# An antibody Fv against an AbiEi family antitoxin

The surface this antibody covers is a patchwork of helices, strands and loops, with hydrophobic side chains, exposed backbone and a basic stretch. It belongs to a type IV toxin-antitoxin system AbiEi family antitoxin domain-containing protein from Bacillota. All structures and binding effects described here are inferred by computation, not observed.

Target: MIYTTNMLLEKYSNYSNAYNKIQRDCKNGKLVKLMRGLYEDNPSVSPHLCSGYIYGPSYISFDYVLSQSGLIPEYVPNITCATFRKNKVKQYDTPLGSFIYRDIPPEVFPLATIARIEDGYSYIIATPEKALCDKLYSIPQVSSVSAFEELMFDNLRIDKYELNKLDWEIIKSIAPKYNKRNLDYLLKYHAKETEK

Starting Fv: VH: QVQLQQPGAELVQPGTSVRLSCKASGYTLTDYYMHWVKQRPGQGLEWIGEINLDNGNTNYNEKFKTKATLTVDKSSSTAYMQLSSLTSEDSAVYYCTREDIVIGNFEYWGQGTLVTVSA VL: DIQMTQSPASLSASVGETVTITCRASGNVGLYLAWYQQKQGKSPQLLVYNLNFLADGVPSRFSGSESGTQYSLKINSLQPEDFGSYYCQHFYGIRRTFGSGTKLELK

Predicted starting complex, target first:
């Protein structure tokens, strides 16, 4: 469970010095300090379960989701998250792992995401369709269809079989709202493949 | 320590405009959003809109797009809301409140300005 | 955009009772829902955020919970200072929407 300092002061209100109790529990491994004012009492928690509590509003997206869904072959150890109108890339290096937060357009932020509760933790995660759109938005745009195919299949190493299995009605509904050429090329690629 | 200072009251005539102020102090200017909230007597809270205190970017509740105009004077750390074409339905308390940059909730509130539109 | 339906609109209770206030969202806000307390003639004050995180100085008799798109604020063993109005508010996305409010009155 994740606690703020205030929650721990209340929980330890029967101690003569609750702050010293917090410090002792950190030293003996009963608490993990994630950052100033935020603690986790389960040192074995899967890091992604903590992502929404650290910096928000946010959802898990980008490379983490692409990896978990099999769209890319790489193992992604960092928890990659989307935010909106923060106007910065934010990174938190914690004992549980690294959390990276980057903006996507506010209009698309709430679309095609899933809220989950897992082991008593709440977080939001992009569908694979949304994560692909978020990824293509976050990288430099290309200037031709051939450069786009190189980006997708050579640079990002997107699996064509898994790509074709995506729900393209979701992608069609959200991709134009990014106002990014990479998403326009994504829709053109799909239209071309559908005609075969 | 963050403080948001608002005038206590404004008495105004129908059909006119009023400009409400919210002076912020006690923090380093960064990429923050100031929000405005309306509350009619004995009623609930309505979100009007937001303004970025650094670059002046705004987002409005559609209901208030033609009623309210948000501006900022960065040099004085003062946010402004102008209410136009006042009617009795605009008689309310208007709060400014600052968004927490890390979590996005409304942690700090002004004391509110009571606007009374009298015939 | 997200709509917030709050219930009950008013509630009478005695000191020492336990009460629950609910808020239903028209869509998914995840943990990004807050509760505010407003005492008569005062500004709203942040009470709970991120479902169950207590704002500074808020006692542990306040707790928040979620089930699907339904969000609840529970107040155990009411104290005299707990009477007033309570509002939920989503903060997932640009638009911010408050619930209609619940007035908690001394019986």
């Amino acid at each position: 469970m994740i606690y703020t300092t205030n929650m721990l002061l209340e929980k330890y209100s029967n101690y003569s010095n609750a702050y010293n109790k917090i410090q002792r529990d950190c030293k003996n491994g009963k608490l993990v300090k994630l950052m100033r004012g935020l603690y986790e009492d389960n040192p074995s928690v899967s890091p992604h379960l903590c992502s929404g509590y650290i910096y928000g509003p946010s959802y898990i997206s980008f490379d983490y989701v692409l990896s978990q869904s099999g769209l890319i072959p790489e193992y992604v150890p960092n928890i990659t998250c989307a935010t909106f109108r923060k106007n910065k890339v934010k990174q938190y290096d914690t004992p549980l792992g690294s959390f990276i937060y980057r903006d996507i357009p506010p209009e698309v932020f709430p679309l095609a995401t899933i809220a989950r509760i897992e082991d008593g933790y709440s977080y939001i995660i992009a569908t694979p369709e949304k994560a692909l759109c978020d990824k293509l938005y976050s990288i430099p745009q290309v200037s031709s269809v051939s450069a786009f195919e190189e980006l997708m299949f050579d640079n990002l190493r997107i699996d064509k079989y898994e790509l074709n299995k995506l729900d393209w009605e979701i992608i069609k509904s959200i991709a134009p709202k990014y106002n990014k050429r990479n998403l326009d090329y994504l829709l053109k690629y799909h239209a071309k493949e559908t005609e075969k | 320590q963050v403080q948001l200072q608002q005038p206590g009251a404004e008495l105004v005539q129908p059909g006119t405009s009023v400009r409400l102020s919210c002076k912020a102090s006690g923090y380093t200017l960064t990429d923050y959003y100031m929000h405005w909230v309306k509350q009619r007597p004995g009623q609930g809270l309505e979100w009007i809109g937001e303004i970025n205190l650094d670059n002046g970017n705004t987002n409005y509740n559609e209901k208030f797009k033609t009623k309210a105009t948000l501006t900022v004077d960065k040099s004085s750390s003062t946010a402004y809301m102008q209410l136009s074409s006042l009617t009795s339905e605009d008689s309310a308390v208007y709060y400014c409140t600052r968004e927490d940059i890390v979590i996005g909730n409304f942690e700090y509130w002004g004391q509110g300005t009571l606007v009374t539109v009298s015939a | 955009d997200i709509q917030m339906t709050q219930s009950p609109a008013s509630l009478s209770a005695s000191v020492g009772e336990t009460v629950t206030i609910t808020c239903r969202a028209s869509g998914n806000v995840g943990l990004y829902l807050a509760w505010y307390q407003q005492k008569q003639g005062k500004s709203p004050q942040l009470l709970v955020y991120n479902l169950n995180f207590l704002a500074d100085g808020v006692p542990s008799r306040f707790s928040g919970s979620e089930s699907g798109t339904q969000y609840s604020l529970k107040i155990n063993s009411l104290q005299p200072e707990d009477f007033g109005s309570y509002y939920c508010q989503h903060f997932y996305g640009i638009r911010r929407t408050f619930g209609s409010g619940t007035k908690l009155e001394l019986k």

Numbering is sequential along each chain, and antibody residues are identified as heavy-chain or light-chain. Each design is compared with the parent sequence, the best one up to that point.

## 1. Heavy-chain p.Ile101Val, light-chain p.Asn28Asp/p.Tyr32Leu

The backbone of heavy-chain Ile101 hydrogen-bonds to target Lys86, and light-chain Asn28 rests on target Ala115. Light-chain Tyr32 lies against target Pro57 and Ile124 and hydrogen-bonds to Gly52 and Ser58.

The design is predicted to be strongly deleterious and yields no reliable binding mode. Losing the well-connected tyrosine is a plausible cause, though the substitutions cannot be separated.

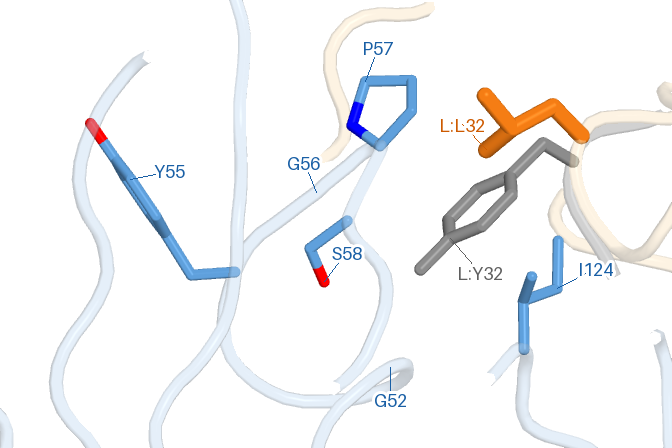
Light-chain p.Tyr32Leu on the parent's pose near target Gly52, Pro57, Ser58 and Ile124, with the old side chain gray, the new one orange and target residues blue. Each close-up shows one of several predicted models, with close polar atoms joined by dashes; the text counts only contacts that most of the models share.

## 2. Light-chain p.Arg96Asp

Light-chain Arg96 sits close to another positive charge, target Arg85.

Reversing its charge is predicted to destabilize the complex severely, leaving no trustworthy placement. Heavy-chain Glu50 and Glu99 already pair with target Arg85, so perhaps a third carboxylate overloads an acidic cluster that the antibody's arginine helps balance.

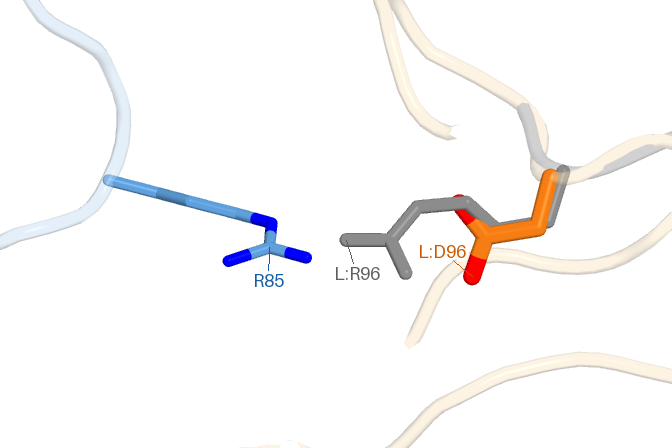
Light-chain p.Arg96Asp, overlaid on the parent's pose beside target Arg85.

## 3. Light-chain p.Tyr32Ile

Light-chain Tyr32, which contacts target Gly52, Pro57, Ser58 and Ile124, now changes alone.

The design underperforms in silico by a wide margin. Isoleucine touches target Pro57 and Phe109 but loses the hydrogen bonds and the Ile124 contact. An aliphatic side chain probably cannot fill the place of a flat, hydroxyl-bearing ring.

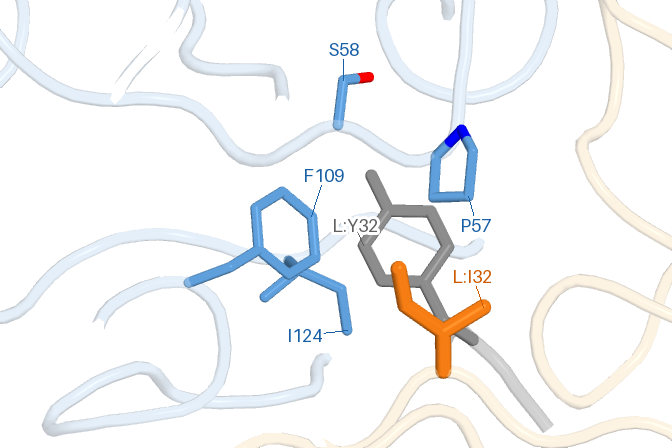
Light-chain p.Tyr32Ile near target Pro57, Ser58, Phe109 and Ile124, with the parent overlaid on the new pose.

## 4. Heavy-chain p.Ile101Glu, light-chain p.Val29Ser/p.Gly93Trp

Heavy-chain Ile101 binds target Lys86 through its backbone. Light-chain Val29 grazes target Ile124, and light-chain Gly93 grazes target Phe84 and Phe109.

The combination is predicted to be beneficial and becomes the parent sequence. The tryptophan covers target Phe84, Phe109 and Pro110 and hydrogen-bonds to the Pro106 backbone, while its light-chain neighbors lose some contacts. The glutamate keeps the backbone bond, and the serine remains peripheral. Added burial may help, as may an acid near the target's basic loop.

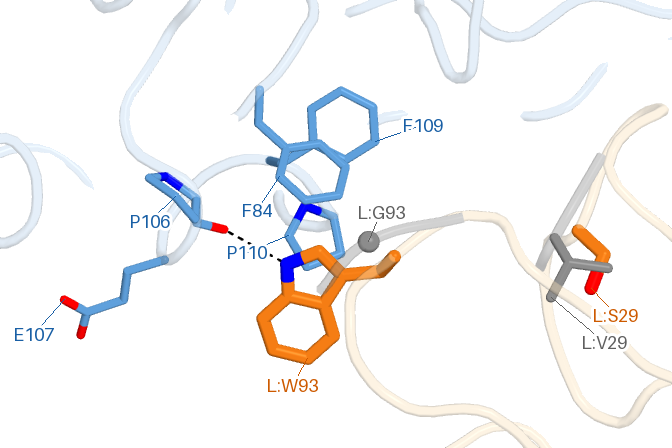
Light-chain p.Val29Ser/p.Gly93Trp with target Phe84, Pro106, Phe109 and Pro110.

## 5. Heavy-chain p.Ile103Thr, light-chain p.Gly30Asn/p.Leu51Phe/p.Ile94Thr

Light-chain Ile94 leans on target Phe84. The others make only glancing contacts: heavy-chain Ile103 with target Gly56 and Pro57, light-chain Gly30 with target Ala115, Ser122 and Ile124, and light-chain Leu51 with target Tyr53.

This set is predicted to be deleterious. The asparagine hydrogen-bonds to target Thr113 and the phenylalanine meets target Ser122, but the antibody shifts and light-chain Leu31 leaves target Gly52 and Tyr53. The added bulk may displace better contacts than it creates.

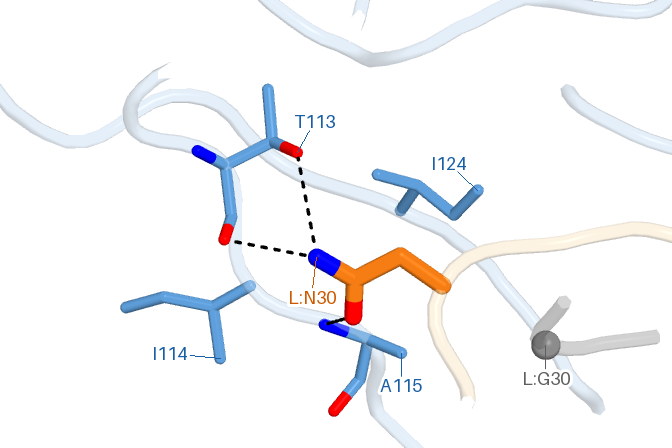
Light-chain p.Gly30Asn near target Thr113, Ala115 and Ile124, with the parent overlaid on the new pose.

## 6. Heavy-chain p.Glu50Ile, light-chain p.Ser29Ala/p.Leu31Asn/p.Tyr32Arg

Heavy-chain Glu50 forms a salt bridge with target Arg85. In the light chain, Ser29 brushes target Ile124, Leu31 contacts target Gly52, Tyr53 and Ser122, and Tyr32 sits on target Pro57.

The substitutions are predicted to destabilize the complex greatly, and no dependable pose emerges. Tyrosine loss is again a suspect, as is removal of the salt bridge.

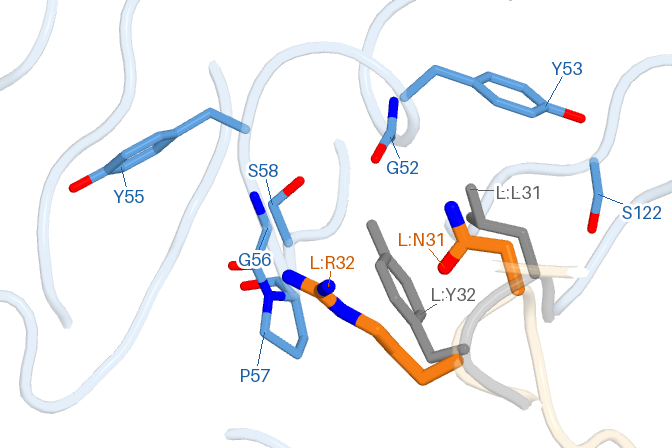
Light-chain p.Leu31Asn/p.Tyr32Arg on the parent's pose near target Gly52, Tyr53, Pro57, Ser58 and Ser122.

## 7. Light-chain p.Phe53Ile

Light-chain Phe53 lies against target Ile2, Thr4, Met7, Leu38 and Tyr53.

The design outperforms its parent in silico and is carried forward. Isoleucine retains only target Ile2 and Tyr53, so the contacts do not explain the gain. A smaller hydrophobic group may simply fit more comfortably.

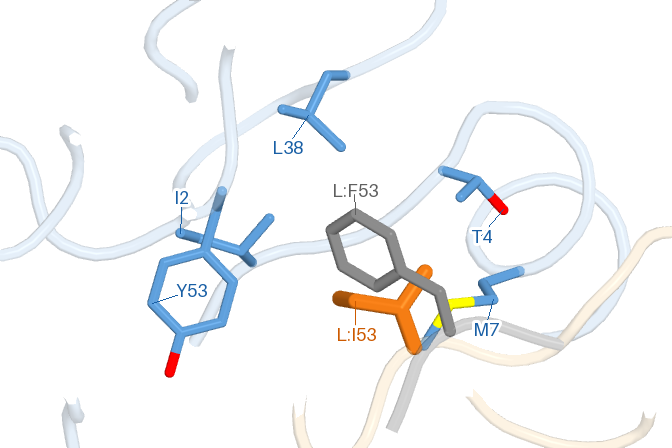
Light-chain p.Phe53Ile among target Ile2, Thr4, Met7, Leu38 and Tyr53.

## 8. Light-chain p.Asn28Thr/p.Ser29Tyr/p.Ile94Leu

Light-chain Asn28, Ser29 and Ile94 meet target Ala115, Ile124 and Phe84 respectively, the serine only faintly.

The change is predicted to be neutral, so the parent sequence stays. Each replacement keeps the same partner. Even tyrosine merely skims target Ile124, suggesting that this side chain points away from the interface.

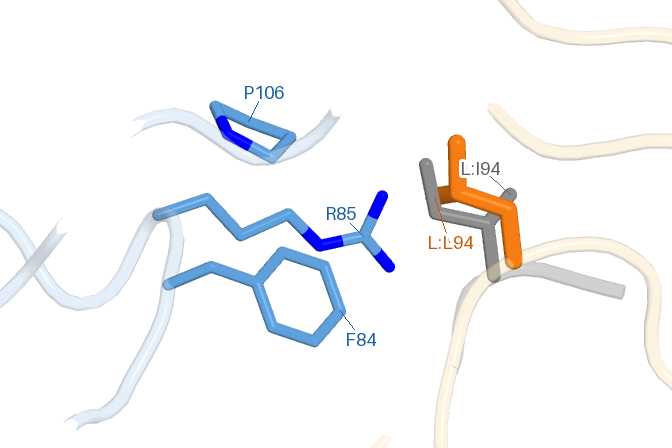
Light-chain p.Ile94Leu beside target Phe84, Arg85 and Pro106.

## 9. Heavy-chain p.Asp31Asn/p.Tyr33Phe, light-chain p.Ser29Gly

Heavy-chain Asp31 has no persistent partner, heavy-chain Tyr33 lies against target Arg85, and light-chain Ser29 grazes target Ile124.

In silico, the design performs on a par with its parent and is not kept. Phenylalanine preserves the contact with target Arg85, so the hydroxyl appears dispensable.

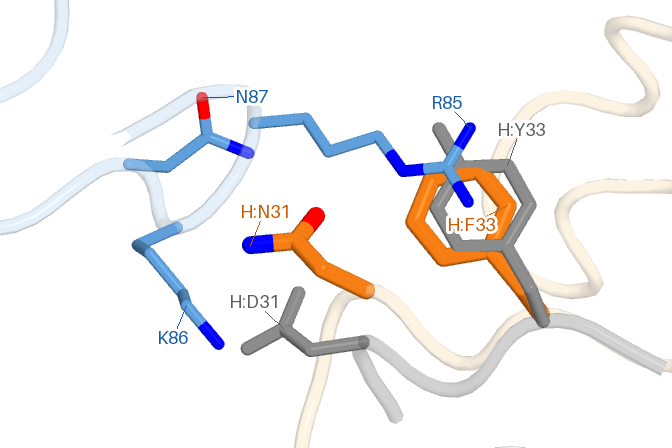
Heavy-chain p.Asp31Asn/p.Tyr33Phe near target Arg85, Lys86 and Asn87.

## 10. Heavy-chain p.Glu99Gln

Heavy-chain Glu99 makes a salt bridge with target Arg85.

Removing its charge is predicted to be neutral, and the parent stands. Glutamine hardly reaches the arginine, but heavy-chain Tyr33 gains a hydrogen bond to it. Together with heavy-chain Glu50, that may compensate.

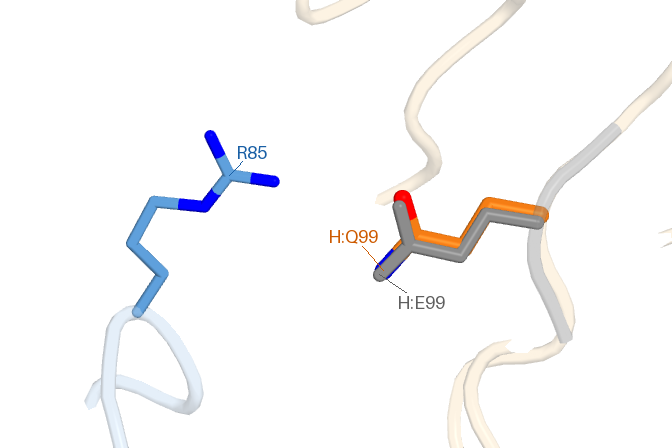
Heavy-chain p.Glu99Gln beside target Arg85.

## 11. Heavy-chain p.Glu50Tyr/p.Val102Trp/p.Ile103Ser, light-chain p.Ile53Tyr

In the heavy chain, Glu50 pairs with target Arg85, Val102 bonds backbone to backbone with target Gly56, and Ile103 skims the surrounding target segment. Light-chain Ile53 touches target Ile2 and Tyr53.

The result is predicted to be strongly deleterious. The tryptophan reaches target Met35 and Tyr55, and the light-chain tyrosine adds target Thr4 and Leu38, but the salt bridge gives way to simple packing. Light-chain contacts with target Met7 and Glu10 also suffer. Lost charge pairing or aromatic crowding could be responsible.

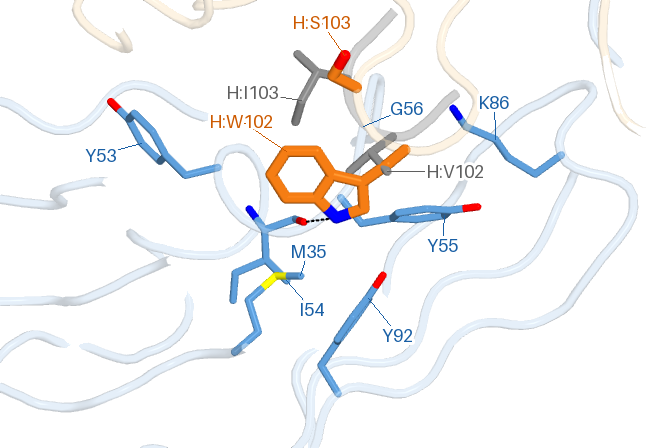
Heavy-chain p.Val102Trp/p.Ile103Ser near target Met35, Ile54, Tyr55 and Gly56.

## 12. Light-chain p.Asn50Ile

Light-chain Asn50 lies just within reach of target Gly52 and Tyr53.

The substitution is predicted to be neutral and is set aside. Isoleucine settles against target Tyr53, but this extra hydrophobic contact seems to be worth little.

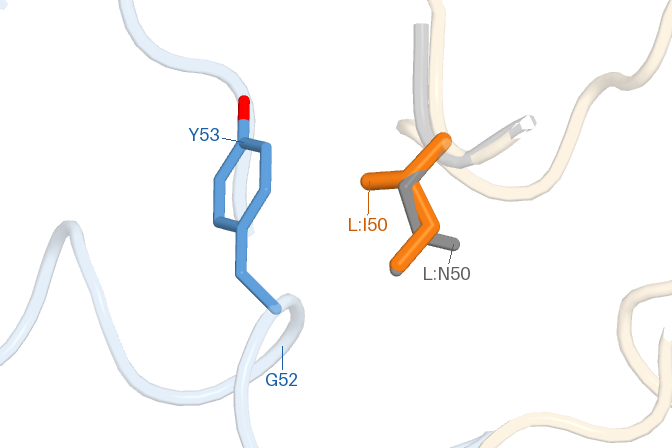
Light-chain p.Asn50Ile beside target Gly52 and Tyr53.

## 13. Heavy-chain p.Tyr33Gln/p.Val102Gln/p.Ile103Asn, light-chain p.Leu54Val

Heavy-chain Tyr33 contacts target Arg85, while heavy-chain Val102 and Ile103 sit by target Gly56. Light-chain Leu54 rests on target Met7.

Predicted stability is essentially unchanged, and the parent remains. Heavy-chain Gln102 touches target Met35 and hydrogen-bonds to target Tyr92 and the Ile54 backbone. Light-chain Tyr32, meanwhile, loses hydrogen bonds to target Gly52 and Ser58, so gains and losses may cancel.

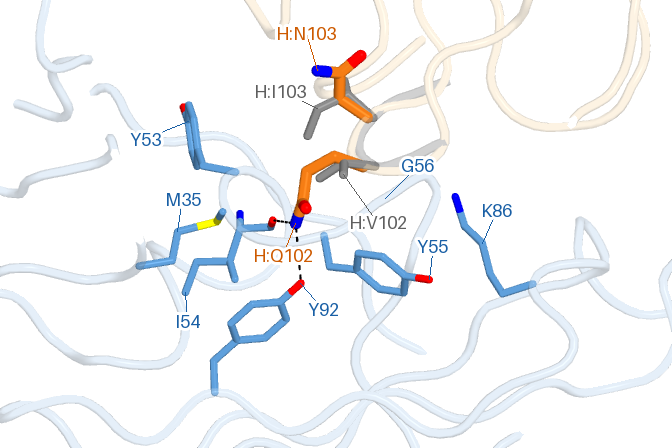
Heavy-chain p.Val102Gln/p.Ile103Asn near target Met35, Ile54, Gly56 and Tyr92.

## 14. Light-chain p.Asn50Gly

Light-chain Asn50, at the edge of target Gly52 and Tyr53, loses its side chain.

This is predicted to be neutral, leaving the parent in place. Glycine only brushes target Tyr53. With isoleucine also tolerated, the position appears to contribute little.

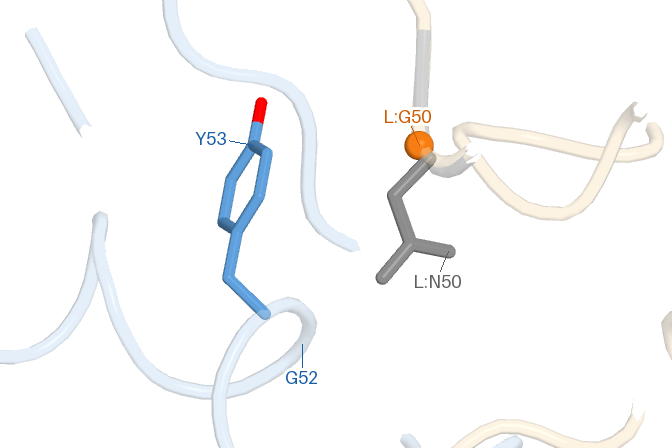
Light-chain p.Asn50Gly beside target Gly52 and Tyr53.

## 15. Light-chain p.Leu31Asn

Light-chain Leu31 nestles against target Gly52, Tyr53 and Ser122, with a backbone hydrogen bond to the last.

The design matches its parent in silico and is not adopted. The similarly sized asparagine keeps all three neighbors and hydrogen-bonds to the target Gly52 backbone instead. The predicted loss in design 6 therefore probably stems from the other substitutions.

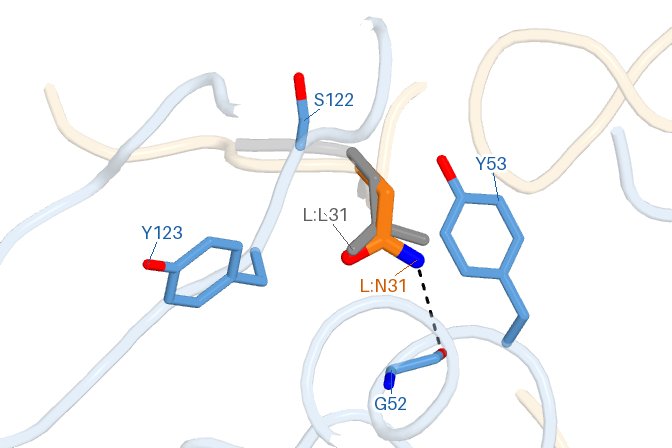
Light-chain p.Leu31Asn among target Gly52, Tyr53 and Ser122.

## 16. Heavy-chain p.Val102Arg/p.Ile103Thr/p.Glu107Asp, light-chain p.Trp93Gly

In the heavy chain, Val102 holds the target Gly56 backbone, Ile103 grazes that region, and Glu107 has no lasting partner. Light-chain Trp93 covers target Phe84, Phe109 and Pro110.

The set is predicted to stabilize the complex and is retained. The arginine keeps the Gly56 bond, lies along target Met35 and Tyr55, and hydrogen-bonds to the backbone of target Tyr53 and Ile54. Heavy-chain Glu101 gains contact with target Tyr55, and heavy-chain Asp31 pairs with target Lys88. Arginine's length and hydrogen-bond donors plausibly suit this site, though it is never tested alone. The tryptophan is apparently not essential.

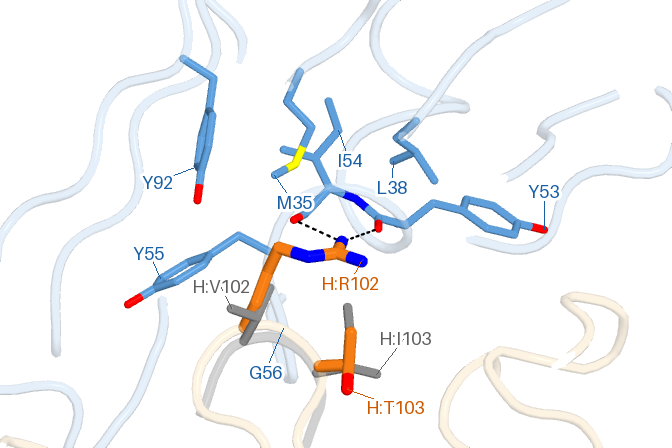
Heavy-chain p.Val102Arg/p.Ile103Thr near target Met35, Tyr53, Ile54, Tyr55 and Gly56.

## What this target wants from a binder

Design 16 is the best overall and far outperforms the start in silico. It carries heavy-chain p.Ile101Glu/p.Val102Arg/p.Ile103Thr/p.Glu107Asp and light-chain p.Val29Ser/p.Phe53Ile.

Final Fv: VH: QVQLQQPGAELVQPGTSVRLSCKASGYTLTDYYMHWVKQRPGQGLEWIGEINLDNGNTNYNEKFKTKATLTVDKSSSTAYMQLSSLTSEDSAVYYCTREDERTGNFDYWGQGTLVTVSA VL: DIQMTQSPASLSASVGETVTITCRASGNSGLYLAWYQQKQGKSPQLLVYNLNILADGVPSRFSGSESGTQYSLKINSLQPEDFGSYYCQHFYGIRRTFGSGTKLELK

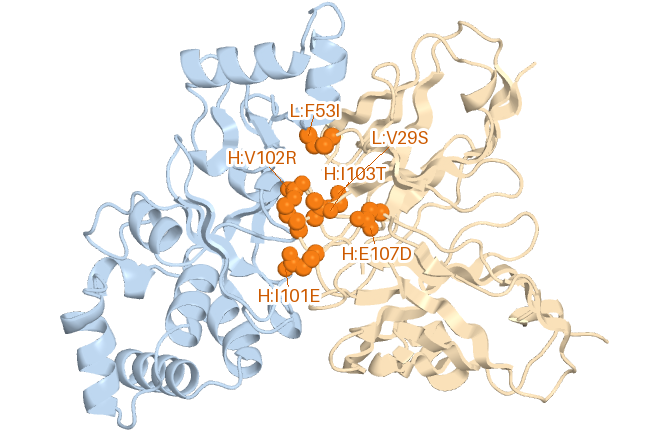
The final complex, with the target pale blue, the antibody pale orange and side chains that differ from the start as orange spheres.

The predictions favor tyrosine at light-chain 32, over target Pro57 and Ser58, and isoleucine rather than phenylalanine at light-chain 53. Hydrophobic light-chain Tyr92 and Ile94 cover the target patch around Phe84 and Phe109. With less certainty, since the evidence comes from combined substitutions, they favor a long hydrogen-bond donor at heavy-chain 102, glutamate at heavy-chain 50 for target Arg85, and glutamate at heavy-chain 101 near target Lys88.

Light-chain 29, 31 and 50 and heavy-chain 33 and 99 appear tolerant. The predictions argue against replacing light-chain Tyr32, turning light-chain Arg96 into aspartate, or adding bulk merely to gain contacts.